The target is the quinol monooxygenase YgiN from Rhizobium.

Target sequence: MATNNNETAALAPTTYFIKFKVKPGKNADFEKAIGEVMDGVREKETGNVYCDLLRFPEDHQTYAIVERFKDVEASAIHAEGEHIETFKAAILKNDLLDGPPEVQDLAFIRSK

Starting nanobody, numbered sequentially along the chain: QVQLQESGGGLVQAGGSLRLSCAASGTNISSHVMGWYRQAPGKEREFVAAILGHDKIIYADSVKGRFTISRDNAKNTVYLQMNSLKPEDTAVYYCAVDRPNRYFAFGFDYWGQGTQVTVSS

Structure prediction before any mutation:
């Protein structure tokens, strides 16, 4: 199916699935750091539709974020936010992650 | 192909200064995280400093106030100015750059070969 996201990209939701592999012993520090990101999203990003932090039940070192933005502009604002830069700093200074996160773009199809 | 080349290491007396350079090719550093790490013999590689895409700067506590990271986007080069050097700063210093991705989540995937810094007492 040819996507029509290009024809409506300014108005179409943008959805991401992101996996983080957290180093042993770093779970609490990671949850604190990502929680501050999510606080920033709630306080500053009116274009965010949802942002959920999840952890795999069979692998407690793997977390996921599922998030949707109302359009690509809102997604770009998120990516450049000060709270995102603070999170990057925490990851680097405290050595939180076991490799780079896996990021997947998803097409929004529908919600309830 | 991303390549990083460190330079500026050498032998210096305690209290002295050195300026390290890391020239990048194959990527534009202006929107990337650039970092410096160091590894002393028999020790694990440790974080020294990083500069993020919005010029946010972070330092390891052990170097804060003595080292300054900066970059020159026109030269595609990142610098580490090291002042008030101590013997415990002796290490091989590596620069690193993150992999470009669409979302801000990342890790360092590209590393230079390192430059030796030796601080004598």
């Amino acid at each position: 199916m040819a996507t029509n996201n290009n024809e409506t990209a300014a108005l179409a939701p943008t959805t991401y699935f992101i996996k983080f592999k957290v180093k042993p012993g770093k779970n609490a520090d990671f949850e604190k750091a990502i929680g501050e990101v999510m606080d920033g999203v709630r306080e500053k990003e009116t274009g965010n539709v949802y942002c959920d932090l999840l952890r795999f039940p069979e692998d407690h070192q793997t977390y996921a974020i599922v998030e949707r933005f109302k359009d690509v502009e809102a997604s770009a604002i998120h990516a450049e936010g000060e709270h995102i830069e603070t999170f990057k700093a925490a990851i680097l200074k405290n050595d939180l992650l076991d490799g780079p996160p896996e990021v997947q773009d998803l097409a929004f199809i529908r919600s309830k | 192909q991303v390549q990083l080349q460190e330079s500026g290491g050498g032998l210096v007396q305690a209290g002295g200064s050195l300026r390290l350079s890391c020239a990048a090719s194959g990527t534009n550093i202006s929107s990337h995280v650039m970092g410096w790490y160091r590894q002393a013999p028999g020790k694990e590689r440790e974080f020294v400093a990083a500069i993020l895409g919005h010029d946010k700067i972070i330092y390891a506590d052990s170097v804060k106030g003595r080292f300054t990271i900066s970059r020159d986007n026109a030269k595609n080069t990142v610098y580490l100015q090291m002042n008030s050097l101590k013997p415990e700063d002796t290490a091989v210093y590596y620069c690193a750059v993150d992999r470009p991705n669409r979302y801000f989540a990342f890790g360092f995937d590209y590393w230079g070969q390192g430059t030796q810094v030796t601080v004598s007492s």

All structures and binding effects described here are predicted by computation, not measured in a laboratory.

If F104L is introduced into the starting design, our baseline, predicted binding stays about the same. In the binder's CDR3, phenylalanine lies against target A79 and I84, whereas leucine meets I18, I84 and F87. One hydrophobic side chain apparently substitutes for another, and the baseline stays.

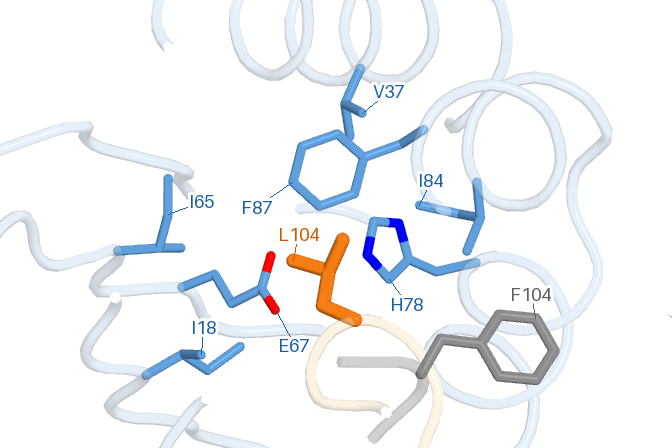
F104L near target I18, I84 and F87, with the old side chain gray, the new one orange and target residues blue, as in every close-up. Only one of the repeated predictions is pictured each time, with dashes for its possible hydrogen bonds; the discussion ignores those that don't recur across predictions.

The effect of L52N+H54N is a large drop in predicted binding. In CDR2, L52 rests on target E85, while H54 grazes E80 and E85. The variant has no reliable pose, so we cannot read its contacts or divide the blame.

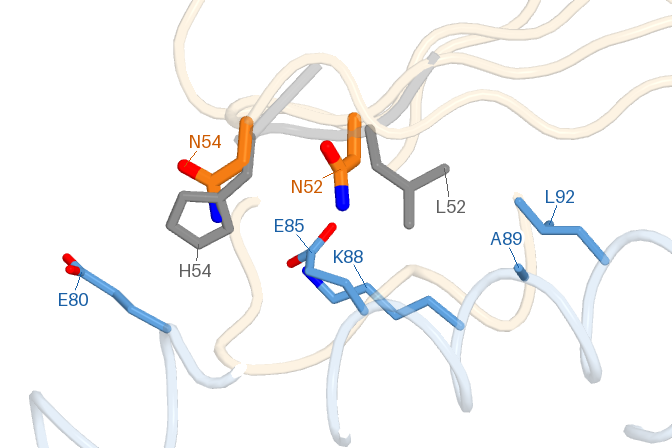
L52N+H54N overlaid on the baseline pose, near target E80, E85 and K88.

The likely effect of K56N is that binding gets neither stronger nor weaker. The CDR2 lysine only brushes target E85, T86 and A89, and asparagine brushes E85. The positive charge seems to contribute little.

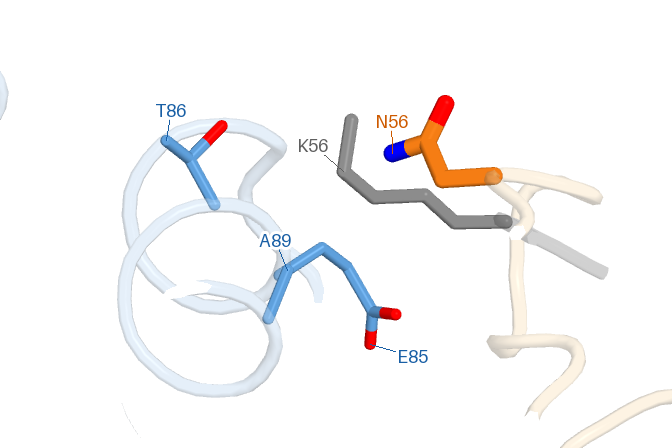
K56N beside target E85, T86 and A89.

Here is how A50Q fares: it is predicted to bind far worse. This CDR2 alanine lightly touches target L92, and with glutamine no dependable pose emerges. A longer, polar side chain may not fit beside that leucine.

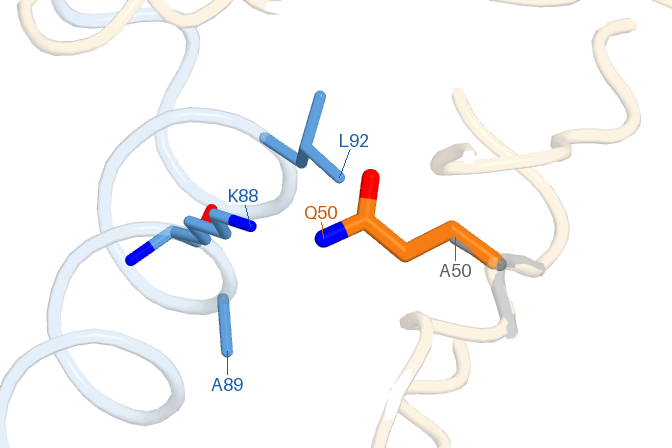
A50Q overlaid on the baseline pose, near target K88, A89 and L92.

In the modelled complex, L52V binds about as favorably as the baseline. Valine keeps leucine's contact with target E85, so a smaller aliphatic group seems sufficient. Binder I58 gains contact with target K93, but binder K64 also approaches that like charge.

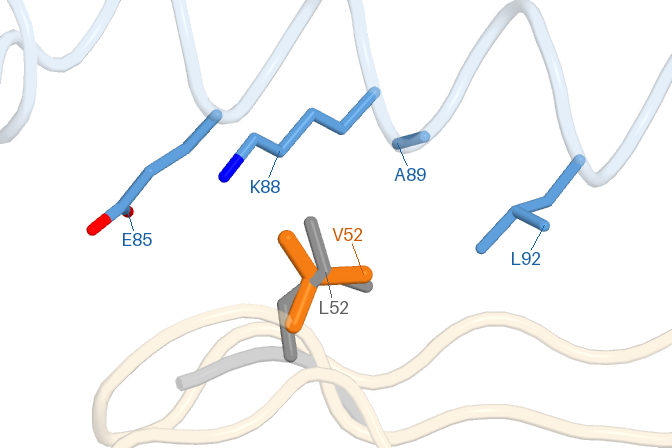
L52V beside target E85, K88, A89 and L92.

Judged against the baseline, D109E confers essentially no change in predicted binding. Neither acid makes lasting contact with the target from this CDR3 position.

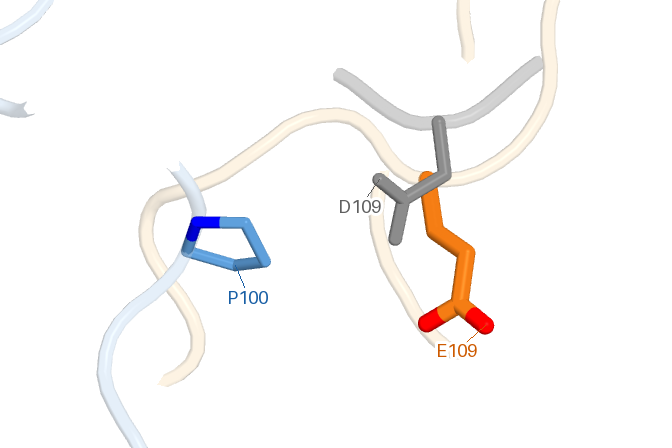
D109E with target P100.

If K56Y+I58M is introduced, the computed verdict is little change. Tyrosine replaces lysine's glancing contacts with packing against target A89, L92 and K93. Also in CDR2, position 58 moves from target A89 and L92 to L92, L97, G99 and P100. The pose shifts, giving binder V33 and F47 new contacts while L52 loses target E85. A rearranged interface is not necessarily a better one.

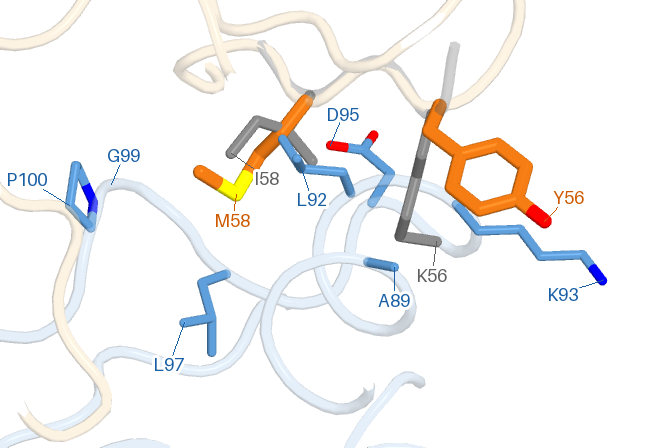
K56Y+I58M near target L92, K93 and P100, with the old binder overlaid on the new pose.

With L52Y, predicted target engagement falls sharply. Leucine's contact with target E85 gives way to an uncertain pose. Since valine is tolerated, the ring may simply be too bulky.

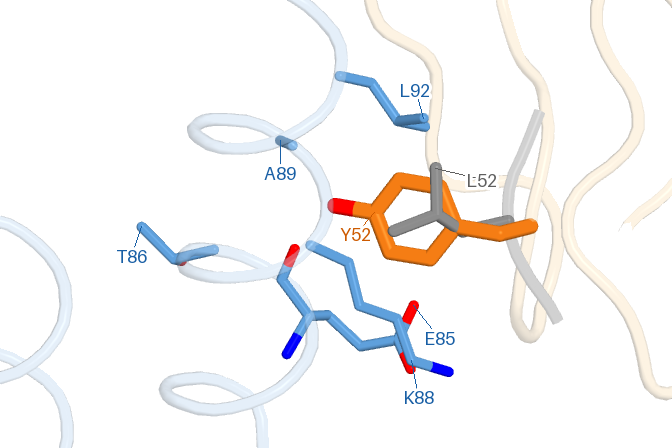
L52Y overlaid on the baseline pose, near target E85, K88 and A89.

The expected effect of L52D is much weaker binding. Again the pose is unresolved. Aspartate would replace a nonpolar contact with a negative charge beside target E85, plausibly causing repulsion.

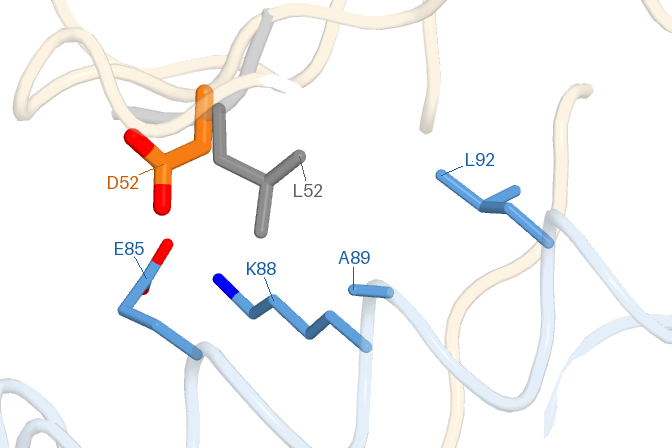
L52D overlaid on the baseline pose, near target E85, K88 and A89.

As for K56I, it is predicted to bind better. Where lysine skims the helix, isoleucine settles against target E85, whose side chain offers nonpolar carbons as well as a charge. Binder L52 loses its E85 contact, but binder H54 gains a hydrogen bond to the target's E80 backbone and contact with E82. Isoleucine may seat CDR2 better, and this design becomes the baseline.

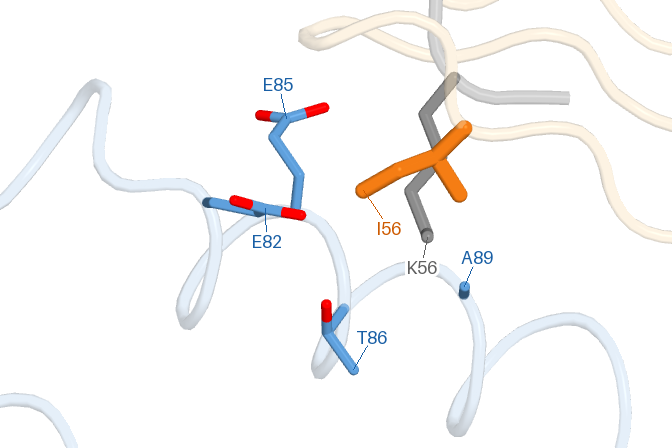
K56I beside target E82, E85, T86 and A89.

In the modelled complex, H54Y binds more favorably than the new baseline. Tyrosine preserves histidine's hydrogen bond to the target's E80 backbone and its contacts with E82 and E85, and also covers G81. Binder F104 gains contact with target E67. The larger ring probably covers this loop and helix more fully, and H54Y is carried forward.

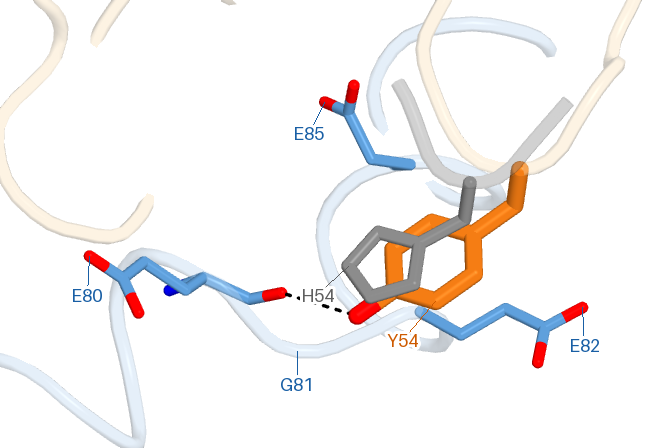
H54Y beside target E80, G81, E82 and E85.

Judged against that baseline, L52S+F106Y greatly diminishes predicted binding. Binder L52 now lies against target K88 and A89, and F106 in CDR3 against K88 and L92. The variant cannot be placed reliably. Both mutations bring a hydroxyl to a packing contact, and either could be responsible.

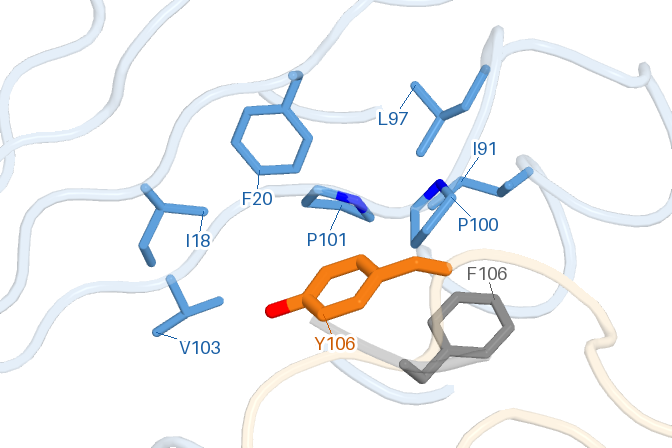
F106Y, from L52S+F106Y, near target I91, L97 and P101.

If I58T+F104Y is introduced, the predicted verdict is improvement. Threonine keeps isoleucine's contact with target A89 but gives up L92 and K93. In the baseline, F104 now occupies a largely hydrophobic pocket including target I18, F20, V37, I84 and F87. Tyrosine retains these, loses I34 and E67, adds P101 and turns its H78 contact into a hydrogen bond. Binder F47 also gains target K93, and binder I56 gains T86. A ring with a polar tip plausibly suits the pocket, but neither mutation is tested alone. Both enter the baseline.

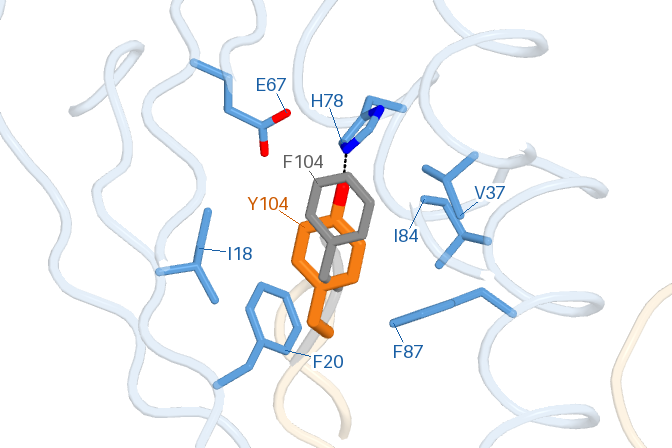
F104Y, from I58T+F104Y, among target I18, F20, V37, H78 and F87.

With Y103F, predicted engagement is comparable to the baseline. This CDR3 ring loses its hydrogen bonds to target Y16 and S75, but still lies against Y16, S75 and A79 and adds H78. Binder Y104 trades target P101 for I65 and E67, hydrogen bonding to the latter. The hydroxyl at 103 seems dispensable, though the baseline keeps it.

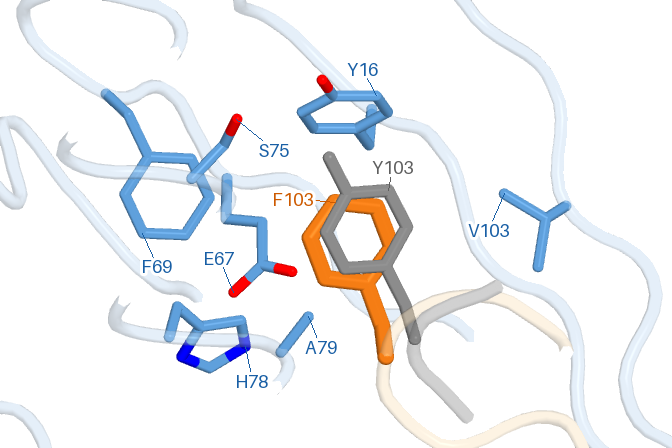
Y103F beside target Y16, S75, H78 and A79.

The likely effect of T58D is that binding gets much weaker. Threonine's contact with target A89 is replaced by packing and a salt bridge with K93, so the contacts alone do not explain the drop. Stripping water from the carboxylate may cost more than the bridge repays, especially as binder D61 already pairs with that lysine.

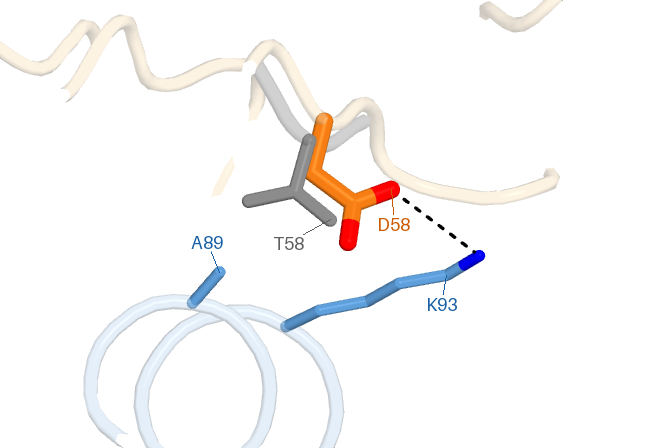
T58D beside target A89 and K93.

Turning to Y104R, the prediction is that it binds about the same. Arginine leaves tyrosine's hydrophobic partners for target Y16, F69 and H78, forming a salt bridge with E67 and hydrogen bonds to S75. Binder Y103 loses its bond to target Y16 and its A79 contact, and binder I56 loses T86. The polar gains may offset these losses, and Y104 stays.

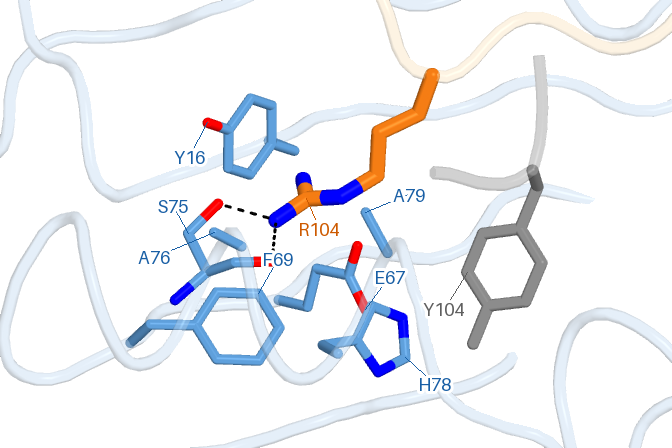
Y104R near target Y16, E67, S75 and H78, with the old binder overlaid on the new pose.

In the computed ranking, L52N binds far less favorably than the baseline. Leucine's contacts with target K88 and A89 give way to an unresolved pose. Asparagine is close to leucine in size, which points to polarity as the problem and suggests it could account for the earlier L52N+H54N result.

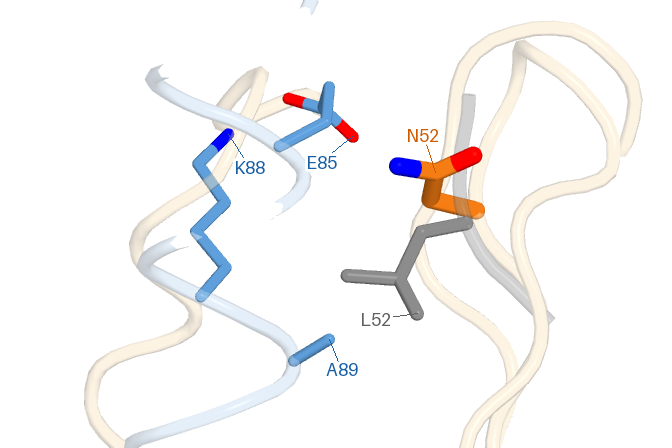
L52N overlaid on the baseline pose, near target E85, K88 and A89.

Judged against the baseline, G53R+A105G leaves predicted binding about level. In CDR2, glycine hydrogen bonds through its backbone to target E85. Arginine instead forms salt bridges with E80 and E85 and bonds to the A79 backbone, but approaches the positive K88. Position 105 in CDR3 stays marginal, grazing target P101 and no longer V103. Binder R102 and Y104 gain hydrogen bonds, while Y54, I56 and Y104 lose some packing. These changes may cancel.

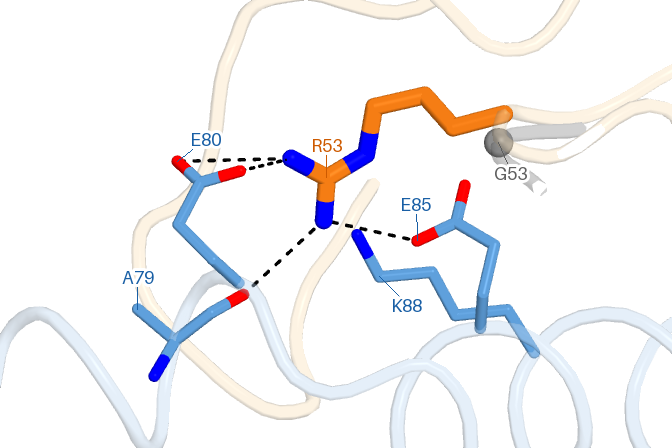
G53R, from G53R+A105G, beside target A79, E80, E85 and K88.

If L52W+Y54W is introduced, the predicted verdict is severe impairment. In the baseline, L52 meets target K88 and A89, while Y54 covers E80 through E82 and E85. The variant has no trustworthy pose. Excess bulk at 52 would agree with L52Y, but Y54W may also contribute.

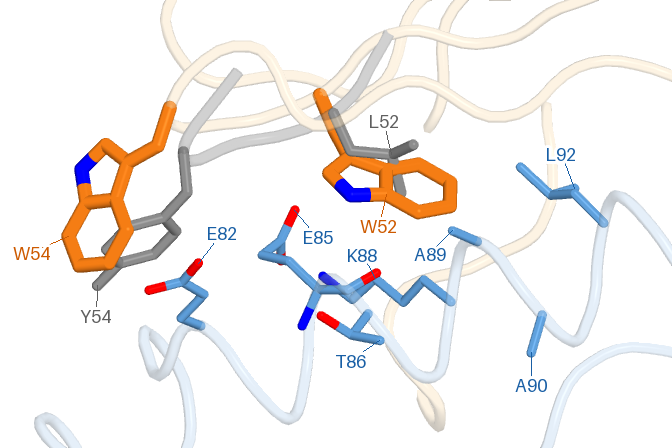
L52W+Y54W overlaid on the baseline pose, near target E82, E85, K88 and A89.

The best design is therefore H54Y+K56I+I58T+F104Y. It is predicted to bind far better than the start, with a confidently modelled interface.

Final sequence: QVQLQESGGGLVQAGGSLRLSCAASGTNISSHVMGWYRQAPGKEREFVAAILGYDIITYADSVKGRFTISRDNAKNTVYLQMNSLKPEDTAVYYCAVDRPNRYYAFGFDYWGQGTQVTVSS

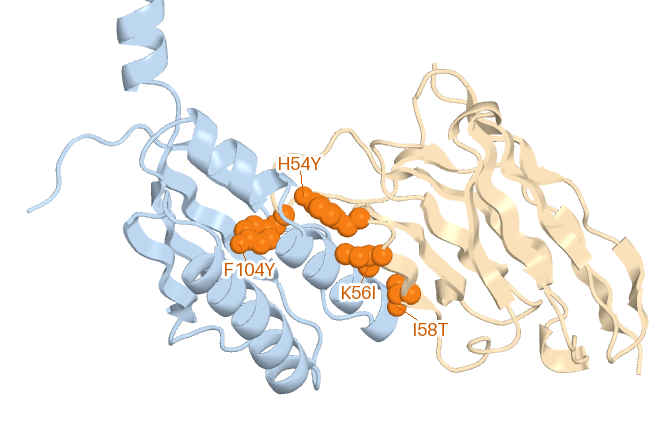
The final complex, with the target pale blue, the binder pale orange and the mutated side chains as orange spheres.

The predictions favor a binder that covers the target helix from E82 to K93 and reaches into the neighboring pocket. Along the helix, they favor a modest aliphatic side chain at binder 52, tyrosine at 54 to cover the G81 loop and bond to the E80 backbone, isoleucine at 56 against E85 and T86, and an uncharged residue at 58 against A89. Binder F47, F106 and F108 gather around target L92, while binder D61 and R102 pair with target K93 and D105, although none of these is tested alone.

In CDR3, either tyrosine or phenylalanine serves at 103, against target Y16, S75 and A79. Tyrosine at 104 fills the hydrophobic pocket and bonds to target H78, though the position is adaptable: leucine matches phenylalanine earlier on, and arginine matches tyrosine through different contacts.

The predictions argue against polar, charged or bulky residues at binder 52, glutamine at 50 and aspartate at 58. They also give no reason to add salt bridges for their own sake, since none of the designs that gains one improves on its baseline.